# Mutating a minibinder against a Thioalkalivibrio globin

The target is a globin from the bacterium Thioalkalivibrio. Its binding site is a mostly helical surface where hydrophobic side chains lie among polar and charged ones.

Target sequence: MSFSDVHQSYGRCRRAGDFVTRFYEHFLQADPRVKAAFGSTDFSQQKRALGQAISTAISYAEGESFVASTMERMGQVHSREGRVPVEPDLYPIWLDCMVRTAAEIDPRWEPRLEERWRGAMQPAIDLFVRLY

The binder has 70 residues and meets the site mainly through helix 3, with further contacts from helix 2 and the loop between them.

Starting binder: MSREEELKKAAEEAFDKALDAGKSASEALDAAKKKLIELGLDPLKVPPKGVQTYFFILFYLLQKIKRRRQ

The predicted pose of the binder on its target:
Amino acid sequence: MSFSDVHQSYGRCRRAGDFVTRFYEHFLQADPRVKAAFGSTDFSQQKRALGQAISTAISYAEGESFVASTMERMGQVHSREGRVPVEPDLYPIWLDCMVRTAAEIDPRWEPRLEERWRGAMQPAIDLFVRLY
Amino acid sequence: MSREEELKKAAEEAFDKALDAGKSASEALDAAKKKLIELGLDPLKVPPKGVQTYFFILFYLLQKIKRRRQ
């Protein structure tokens, strides 16, 4: 399945503004557990990692085989026994913040892109929930 | 050179060597992962800061693959 429209929307977001900073502003305010899970003080490295992780998650949804084992390892890291555990009910909140941020920043946002973004992120989220 | 830069260079060297030997992108990434674990950067065992470094390096290599395929 192609998510080229989501790749392009994300590309516009990266060019137009500080997508990841805006995302973390929303995510850190959305649920008190987020600070406990993602309270690292090195936002520079964290922002770069998230920016690349979004692109990778879209490719995973498209069925790109070369990203699968890396996504699986990230799911293991976020599992209940991983070094950075993330409770599965945080992923819907994470996804809502992602879509909100994209809609705020993408200069060519269309309402139909909401379901496209959700569809592009959901396979990685489903994997992480399965590996919890 | 910082420890993070040393780790990134070692992982990229293992990655590039595997590609030069005709291995797949997946196999080259696996070589990089094994090199990082060998050097003490196992994302299942290190503190969260080390986990961040591990994925920063791997996502860098994944983007390198994507750029080569364009």
């Amino acid at each position: 399945m192609s998510f080229s429209d989501v790749h392009q929307s994300y590309g516009r977001c990266r060019r137009a503004g500080d997508f990841v900073t805006r995302f973390y502003e929303h995510f850190l305010q959305a649920d008190p557990r987020v600070k406990a899970a993602f309270g690292s003080t090195d936002f520079s490295q964290q922002k770069r990692a998230l920016g690349q992780a979004i692109s990778t998650a879209i490719s995973y949804a498209e069925g790109e085989s070369f990203v699968a084992s890396t996504m699986e390892r990230m799911g293991q890291v976020h599992s209940r026994e991983g070094r950075v555990p993330v409770e599965p009910d945080l992923y819907p909140i994470w996804l809502d913040c992602m879509v909100r941020t994209a809609a705020e920043i993408d200069p060519r946002w269309e309402p139909r892109l909401e379901e496209r973004w959700r569809g592009a992120m959901q396979p990685a989220i489903d994997l992480f929930v399965r590996l919890y | 050179m910082s420890r993070e830069e040393e780790l990134k260079k070692a992982a990229e060297e293992a990655f590039d060597k595997a590609l030069d030997a005709g291995k797949s992108a997946s196999e080259a990434l696996d070589a990089a992962k094994k090199k990082l674990i060998e050097l003490g950067l196992d994302p299942l065992k290190v503190p969260p800061k080390g986990v961040q470094t591990y994925f920063f390096i791997l996502f860098y290599l994944l983007q390198k693959i994507k750029r080569r395929r364009q």

All structures and outcomes here are computed predictions, and real binding may differ. Each design is made from, and compared with, the best one so far, called the reference.

## 1. V51R

V51R scores far below the starting binder, which remains the reference. V51, early in helix 3, rests against target V77, R83 and V84. With arginine there, the binder cannot be placed reliably. A long, positive side chain probably fits poorly between two valines and another arginine.

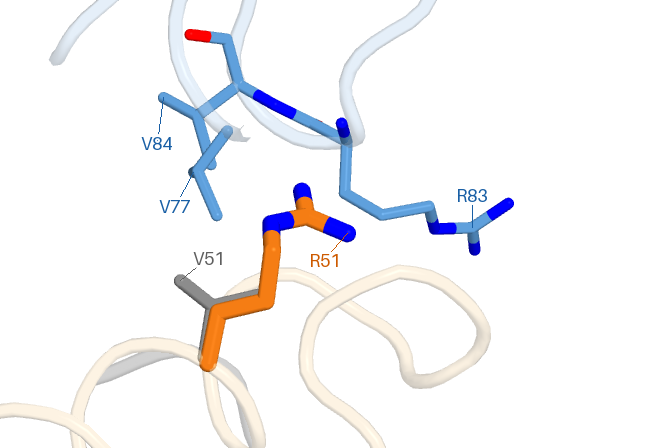
V51R laid onto the reference pose, with the old side chain in gray, the new one in orange and target V77, R83 and V84 in blue. Throughout, dashed lines are the polar contacts of just the one model drawn; the text counts only contacts that most of the models share.

## 2. P43L + F55E

Together, P43L + F55E are predicted to destabilize the complex greatly, and both are dropped. In the reference, loop residue P43 touches target R73, while F55 on helix 3 spans target T70, R73, M74 and V77. The variant has no dependable pose. Burying a carboxylate there is plausibly costly, but the two mutations are not separated.

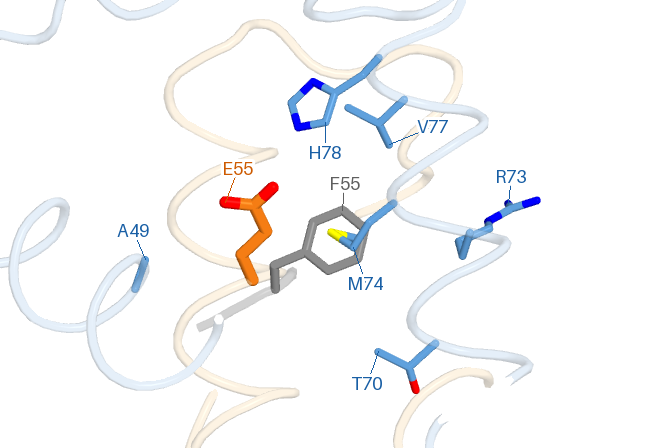
F55E among target A49, T70, R73, M74, V77 and H78.

## 3. L44Y + K66Q

L44Y + K66Q scores far below the reference and is set aside. In the binder loop, L44 lies against target R73 and Q76; the tyrosine contacts Q76 and V77 and hydrogen-bonds to Q76. On helix 3, Q66 keeps the lysine's hydrogen bond to target S59 and its contact with target F66.

Target R73 also changes partners: it loses binder P43, gains packing and a hydrogen bond from binder Y54, and ends up near binder K33. Repulsion from that lysine may offset the new bonds.

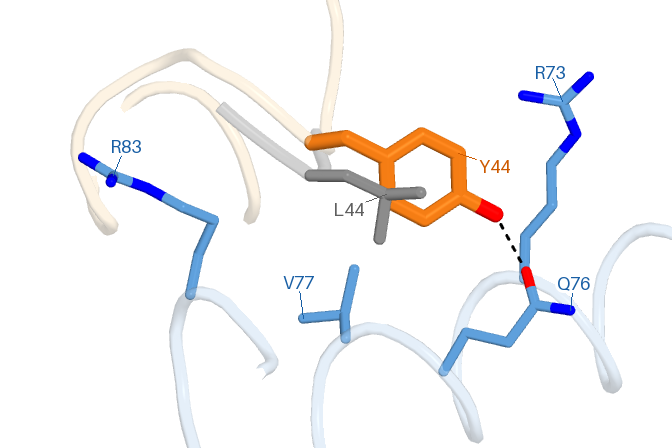
L44Y beside target R73, Q76, V77 and R83.

## 4. L44Y

On its own, L44Y also scores far below the reference, so leucine stays. The loop contacts with target R73 and Q76 give way to an uncertain placement of the binder. Tyrosine is therefore enough for a large loss without K66Q, perhaps because its ring is too bulky here.

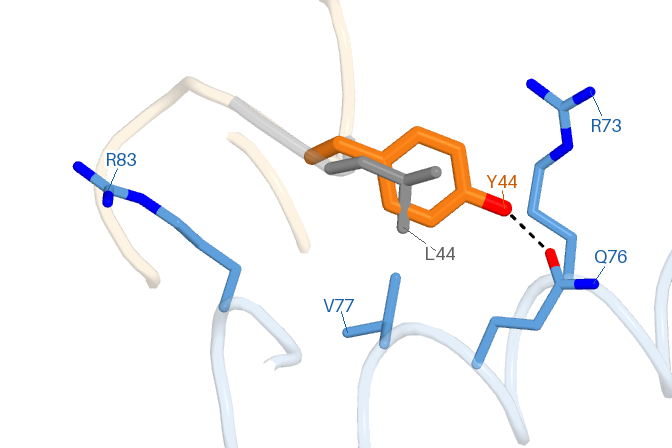
The single mutation L44Y with target R73, Q76, V77 and R83.

## 5. Q52S

Q52S scores about level with the reference and is not carried forward. Binder Q52, on helix 3, touches target Q45, and serine touches both Q45 and Q46. This polar part of the site seems to accept either side chain.

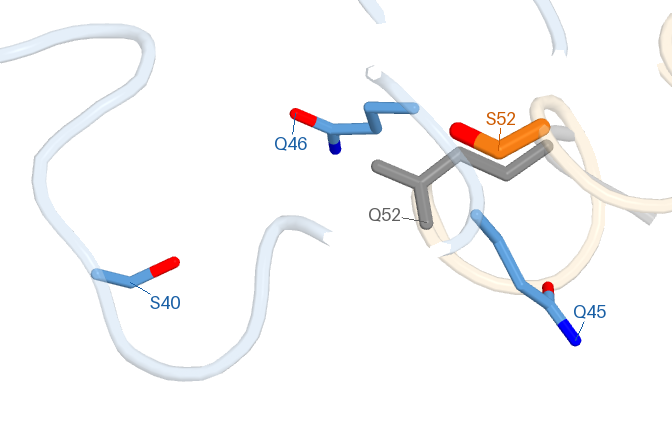
Q52S near target S40, Q45 and Q46.

## 6. L29M

L29M is predicted to stabilize the complex and becomes the reference. On helix 2, L29 sits against target F66, whereas methionine only grazes F66 and T70. Elsewhere, binder K66 gains a hydrogen bond to target S55. The lighter local contact does not explain the gain, which may come from a small shift in how the binder sits.

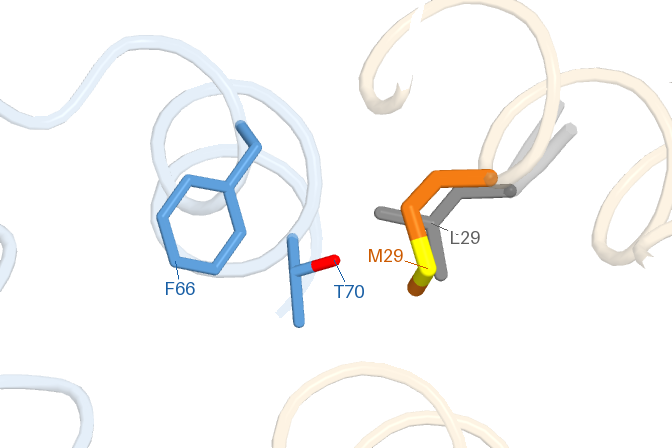
L29M next to target F66 and T70.

## 7. S26Y + R69W

With S26Y + R69W, the design scores far below the reference, and neither mutation is kept. Position 26 on helix 2 only brushes target S65 and F66, before and after. Near the end of helix 3, tryptophan preserves R69's contact with target F66 but loses its salt bridge to target E64.

Binder K66 trades its hydrogen bond to target S55 for one to H7, binder E4 pairs with target R48, and binder F59 reaches target T70. The lost E64 bridge is a plausible cause, though neither mutation is tested alone.

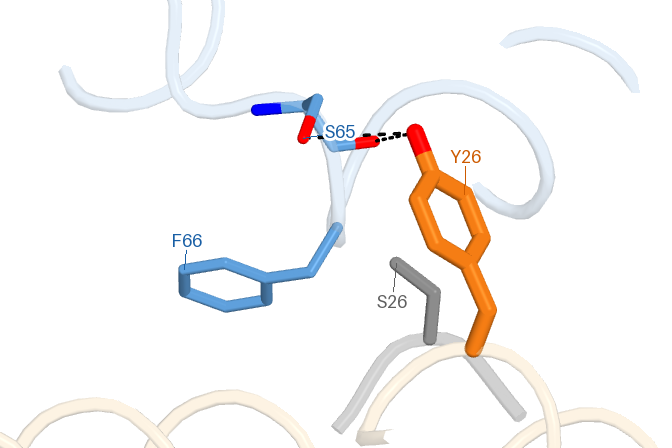
S26Y beside target S65 and F66.

## 8. L58Q

L58Q scores above the reference and is carried forward with L29M. The leucine on helix 3 leans on target T70; glutamine keeps that contact and adds a hydrogen bond. Its amide likely suits the threonine by offering a polar partner, which leucine cannot do.

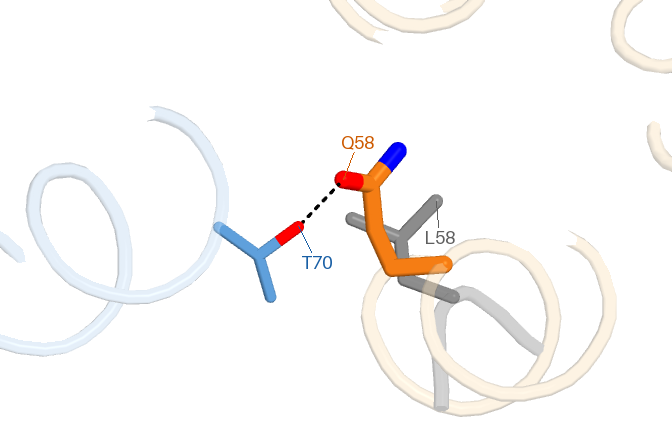
L58Q with target T70.

## 9. L44V

L44V is predicted to destabilize the complex, so the reference stands. In that reference, loop residue L44 reaches target R73, Q76 and V77, while valine meets only Q76. Valine appears too short, and the tyrosine result suggests that extra bulk is no remedy.

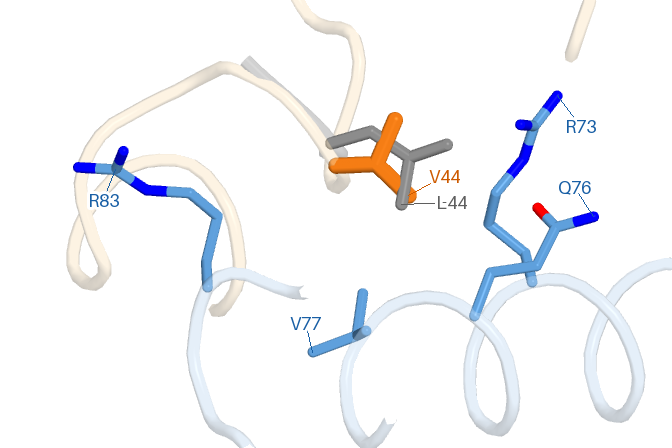
L44V near target R73, Q76, V77 and R83.

## 10. K9Q

Predicted stability is essentially unchanged by K9Q, which is not kept. Neither lysine nor glutamine at this helix 1 position holds a consistent contact with the target, which fits the neutral outcome.

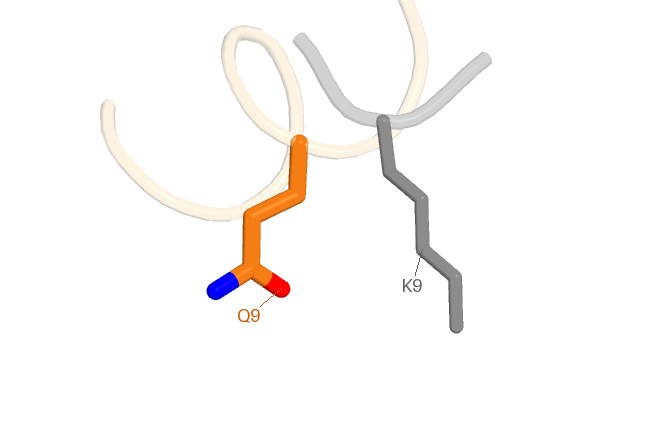
K9Q, with no target residue close enough to be drawn.

## 11. L62F

L62F scores far below the reference and is discarded. On helix 3, L62 nestles against target F66, V67 and T70. Phenylalanine keeps these and adds target T56, but binder L44, Y54 and K66 lose their packing against target V77, R73 and F66, respectively. The larger ring may wedge the surfaces apart.

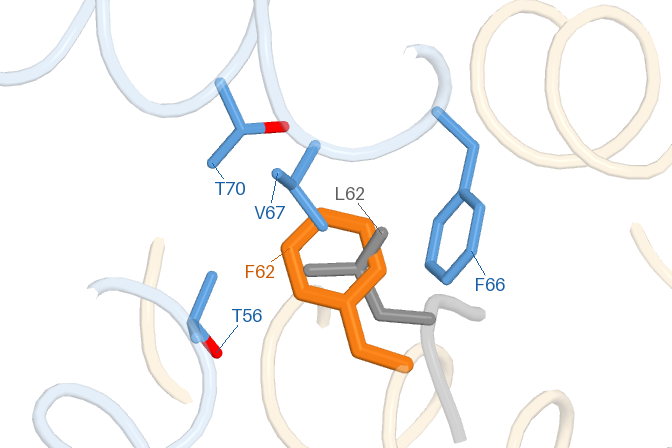
L62F among target T56, F66, V67 and T70.

## 12. I65V

I65V scores on a par with the reference, which retains isoleucine. Both side chains touch target F66 from late in helix 3, so isoleucine's extra carbon seems to add little.

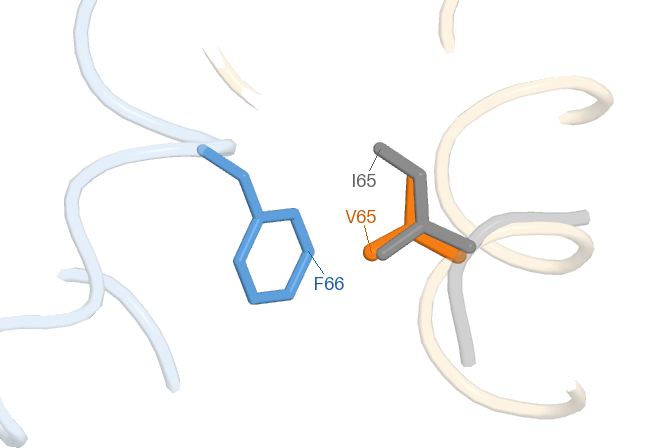
I65V beside target F66.

## 13. F55L

A large destabilization is predicted for F55L, and it is dropped. Binder F55 covers target T70, R73, M74 and V77, but leucine retains only M74. Hydrophobicity alone appears insufficient: the broad ring is probably needed to span this stretch of target helix.

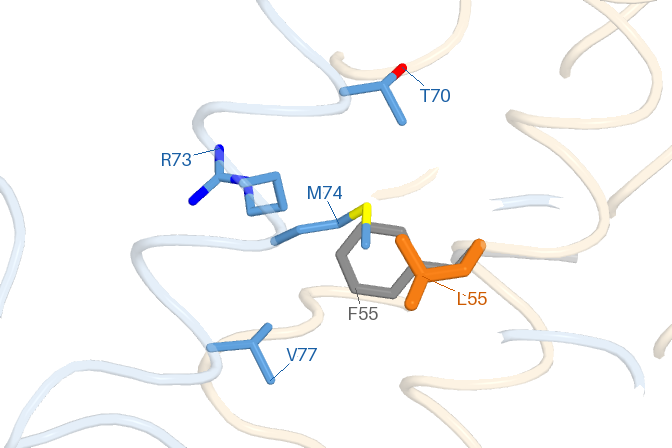
F55L with target T70, R73, M74 and V77.

## 14. A25H + Y54E

A25H + Y54E scores far below the reference, and neither mutation is retained. A25 on helix 2 just skims target F66, and Y54 on helix 3 lies against target R73. The variant cannot be positioned with confidence. Histidine may crowd a small space, or glutamate may remove useful aromatic packing; this pair cannot distinguish the two.

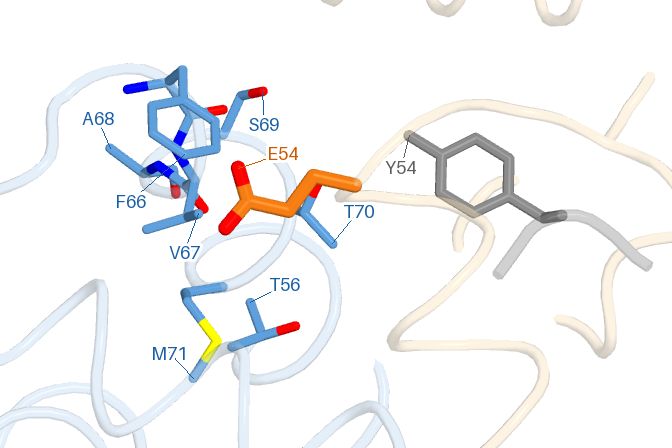
Y54E laid onto the reference pose, with target residues including F66, V67, S69 and T70.

## 15. K49L + F55V

The combination K49L + F55V is predicted to destabilize the complex severely, leaving the reference unchanged. On helix 3, K49 has only a glancing contact with target Q45, whereas F55 engages target T70, R73, M74 and V77. No reliable pose emerges. Losing the ring is the likelier cause, given F55L, although K49L may contribute.

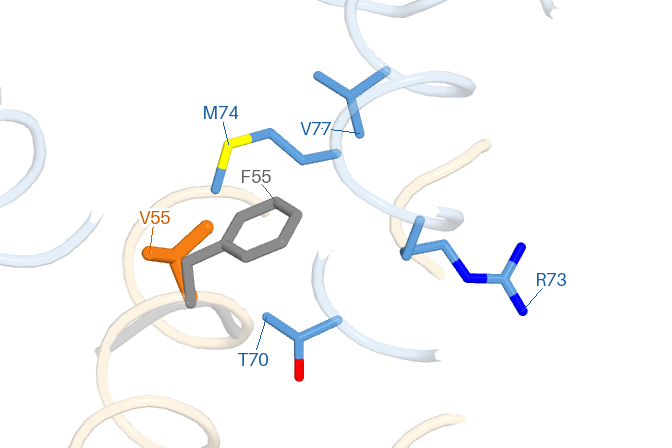
F55V laid onto the reference pose beside target T70, R73, M74 and V77.

## 16. L62I

L62I scores above the reference and joins L29M and L58Q. Isoleucine keeps leucine's contacts with target V67 and T70 but not with F66, so the contacts alone do not explain the gain. Set beside L62F, the result suggests that this position suits a leucine-sized side chain and is sensitive to its shape.

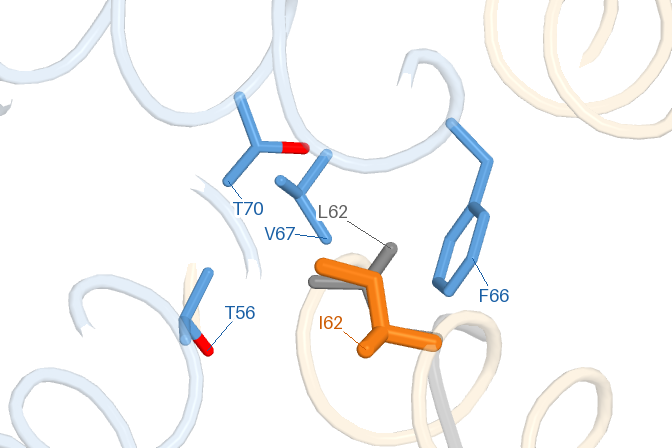
L62I among target T56, F66, V67 and T70.

## 17. K33E + F56L

K33E + F56L is predicted to stabilize the complex, and both mutations enter the reference. On helix 2, K33 holds a positive charge close to target R73; glutamate instead lies against that arginine and forms a salt bridge. On helix 3, L56 touches target Q45, R48 and A49, just as F56 does. Turning repulsion into attraction is an appealing explanation, but the gain can be assigned only to the pair.

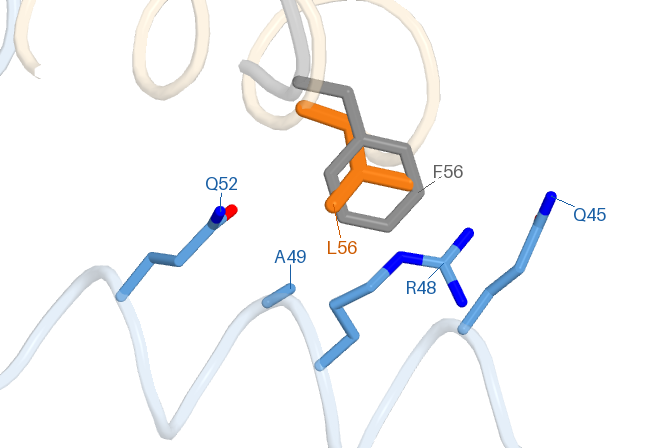
F56L near target Q45, R48, A49 and Q52.

## 18. I65Y

I65Y scores much the same as the reference and is not adopted. Tyrosine maintains the contact with target F66, while binder K66 loses its hydrogen bond to target S55 and binder R69 comes away from target F66. Those losses are either minor or offset by the new ring.

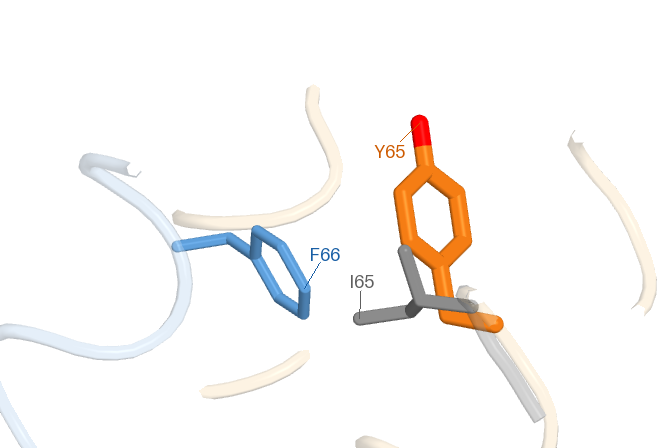
I65Y beside target F66.

## 19. F59Y + I65V

F59Y + I65V makes no clear difference to predicted stability, so the reference holds. In the middle of helix 3, F59 contacts target A49, Q52, A53, T56 and M74, and tyrosine keeps all but M74. Binder V65 still touches target F66. Since I65V was neutral in an earlier reference, the added hydroxyl also seems tolerated.

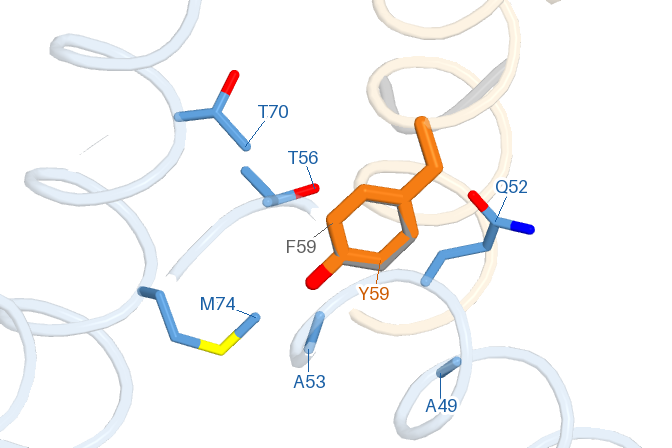
F59Y among target A49, Q52, A53, T56, T70 and M74.

## The best design

Design 17 is the best of the series. It carries L29M + K33E + F56L + L58Q + L62I, scores far above the starting binder and has a confidently predicted interface.

Final binder: MSREEELKKAAEEAFDKALDAGKSASEAMDAAEKKLIELGLDPLKVPPKGVQTYFLIQFYLIQKIKRRRQ

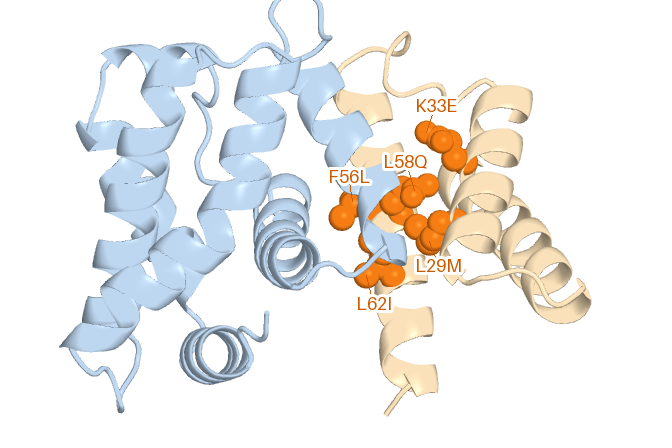
The final complex, with the target in pale blue, the binder in pale orange and side chains that differ from the start as orange spheres.

## What this target wants from a binder

The predictions favor a helix with a closely fitted hydrophobic face. Binder position 55 does best with phenylalanine across target T70, R73, M74 and V77. Position 62 prefers isoleucine, which meets target F66, V67 and T70 in the final model. Valine at 51 and leucine at loop position 44 extend the interface toward target Q76, V77 and R83, while position 59 accepts phenylalanine or tyrosine. Methionine is preferred to leucine at 29, for unclear reasons.

Around this face, the favored designs offer complementary polar groups. Binder E33, introduced together with L56, pairs with target R73; binder R69 pairs with target E64; and binder K66 hydrogen-bonds to target S55 and S59. Glutamine is favored at binder position 58 beside target T70, although its hydrogen bond is absent from the final model. Binder positions 9, 52 and 65 tolerate the substitutions tried.

The predictions argue against arginine at binder position 51, a smaller side chain at 55, phenylalanine at 62, and tyrosine or valine at 44. An extra local contact is no guarantee of a gain, so each side chain should be judged by how well it preserves the fit of the whole interface.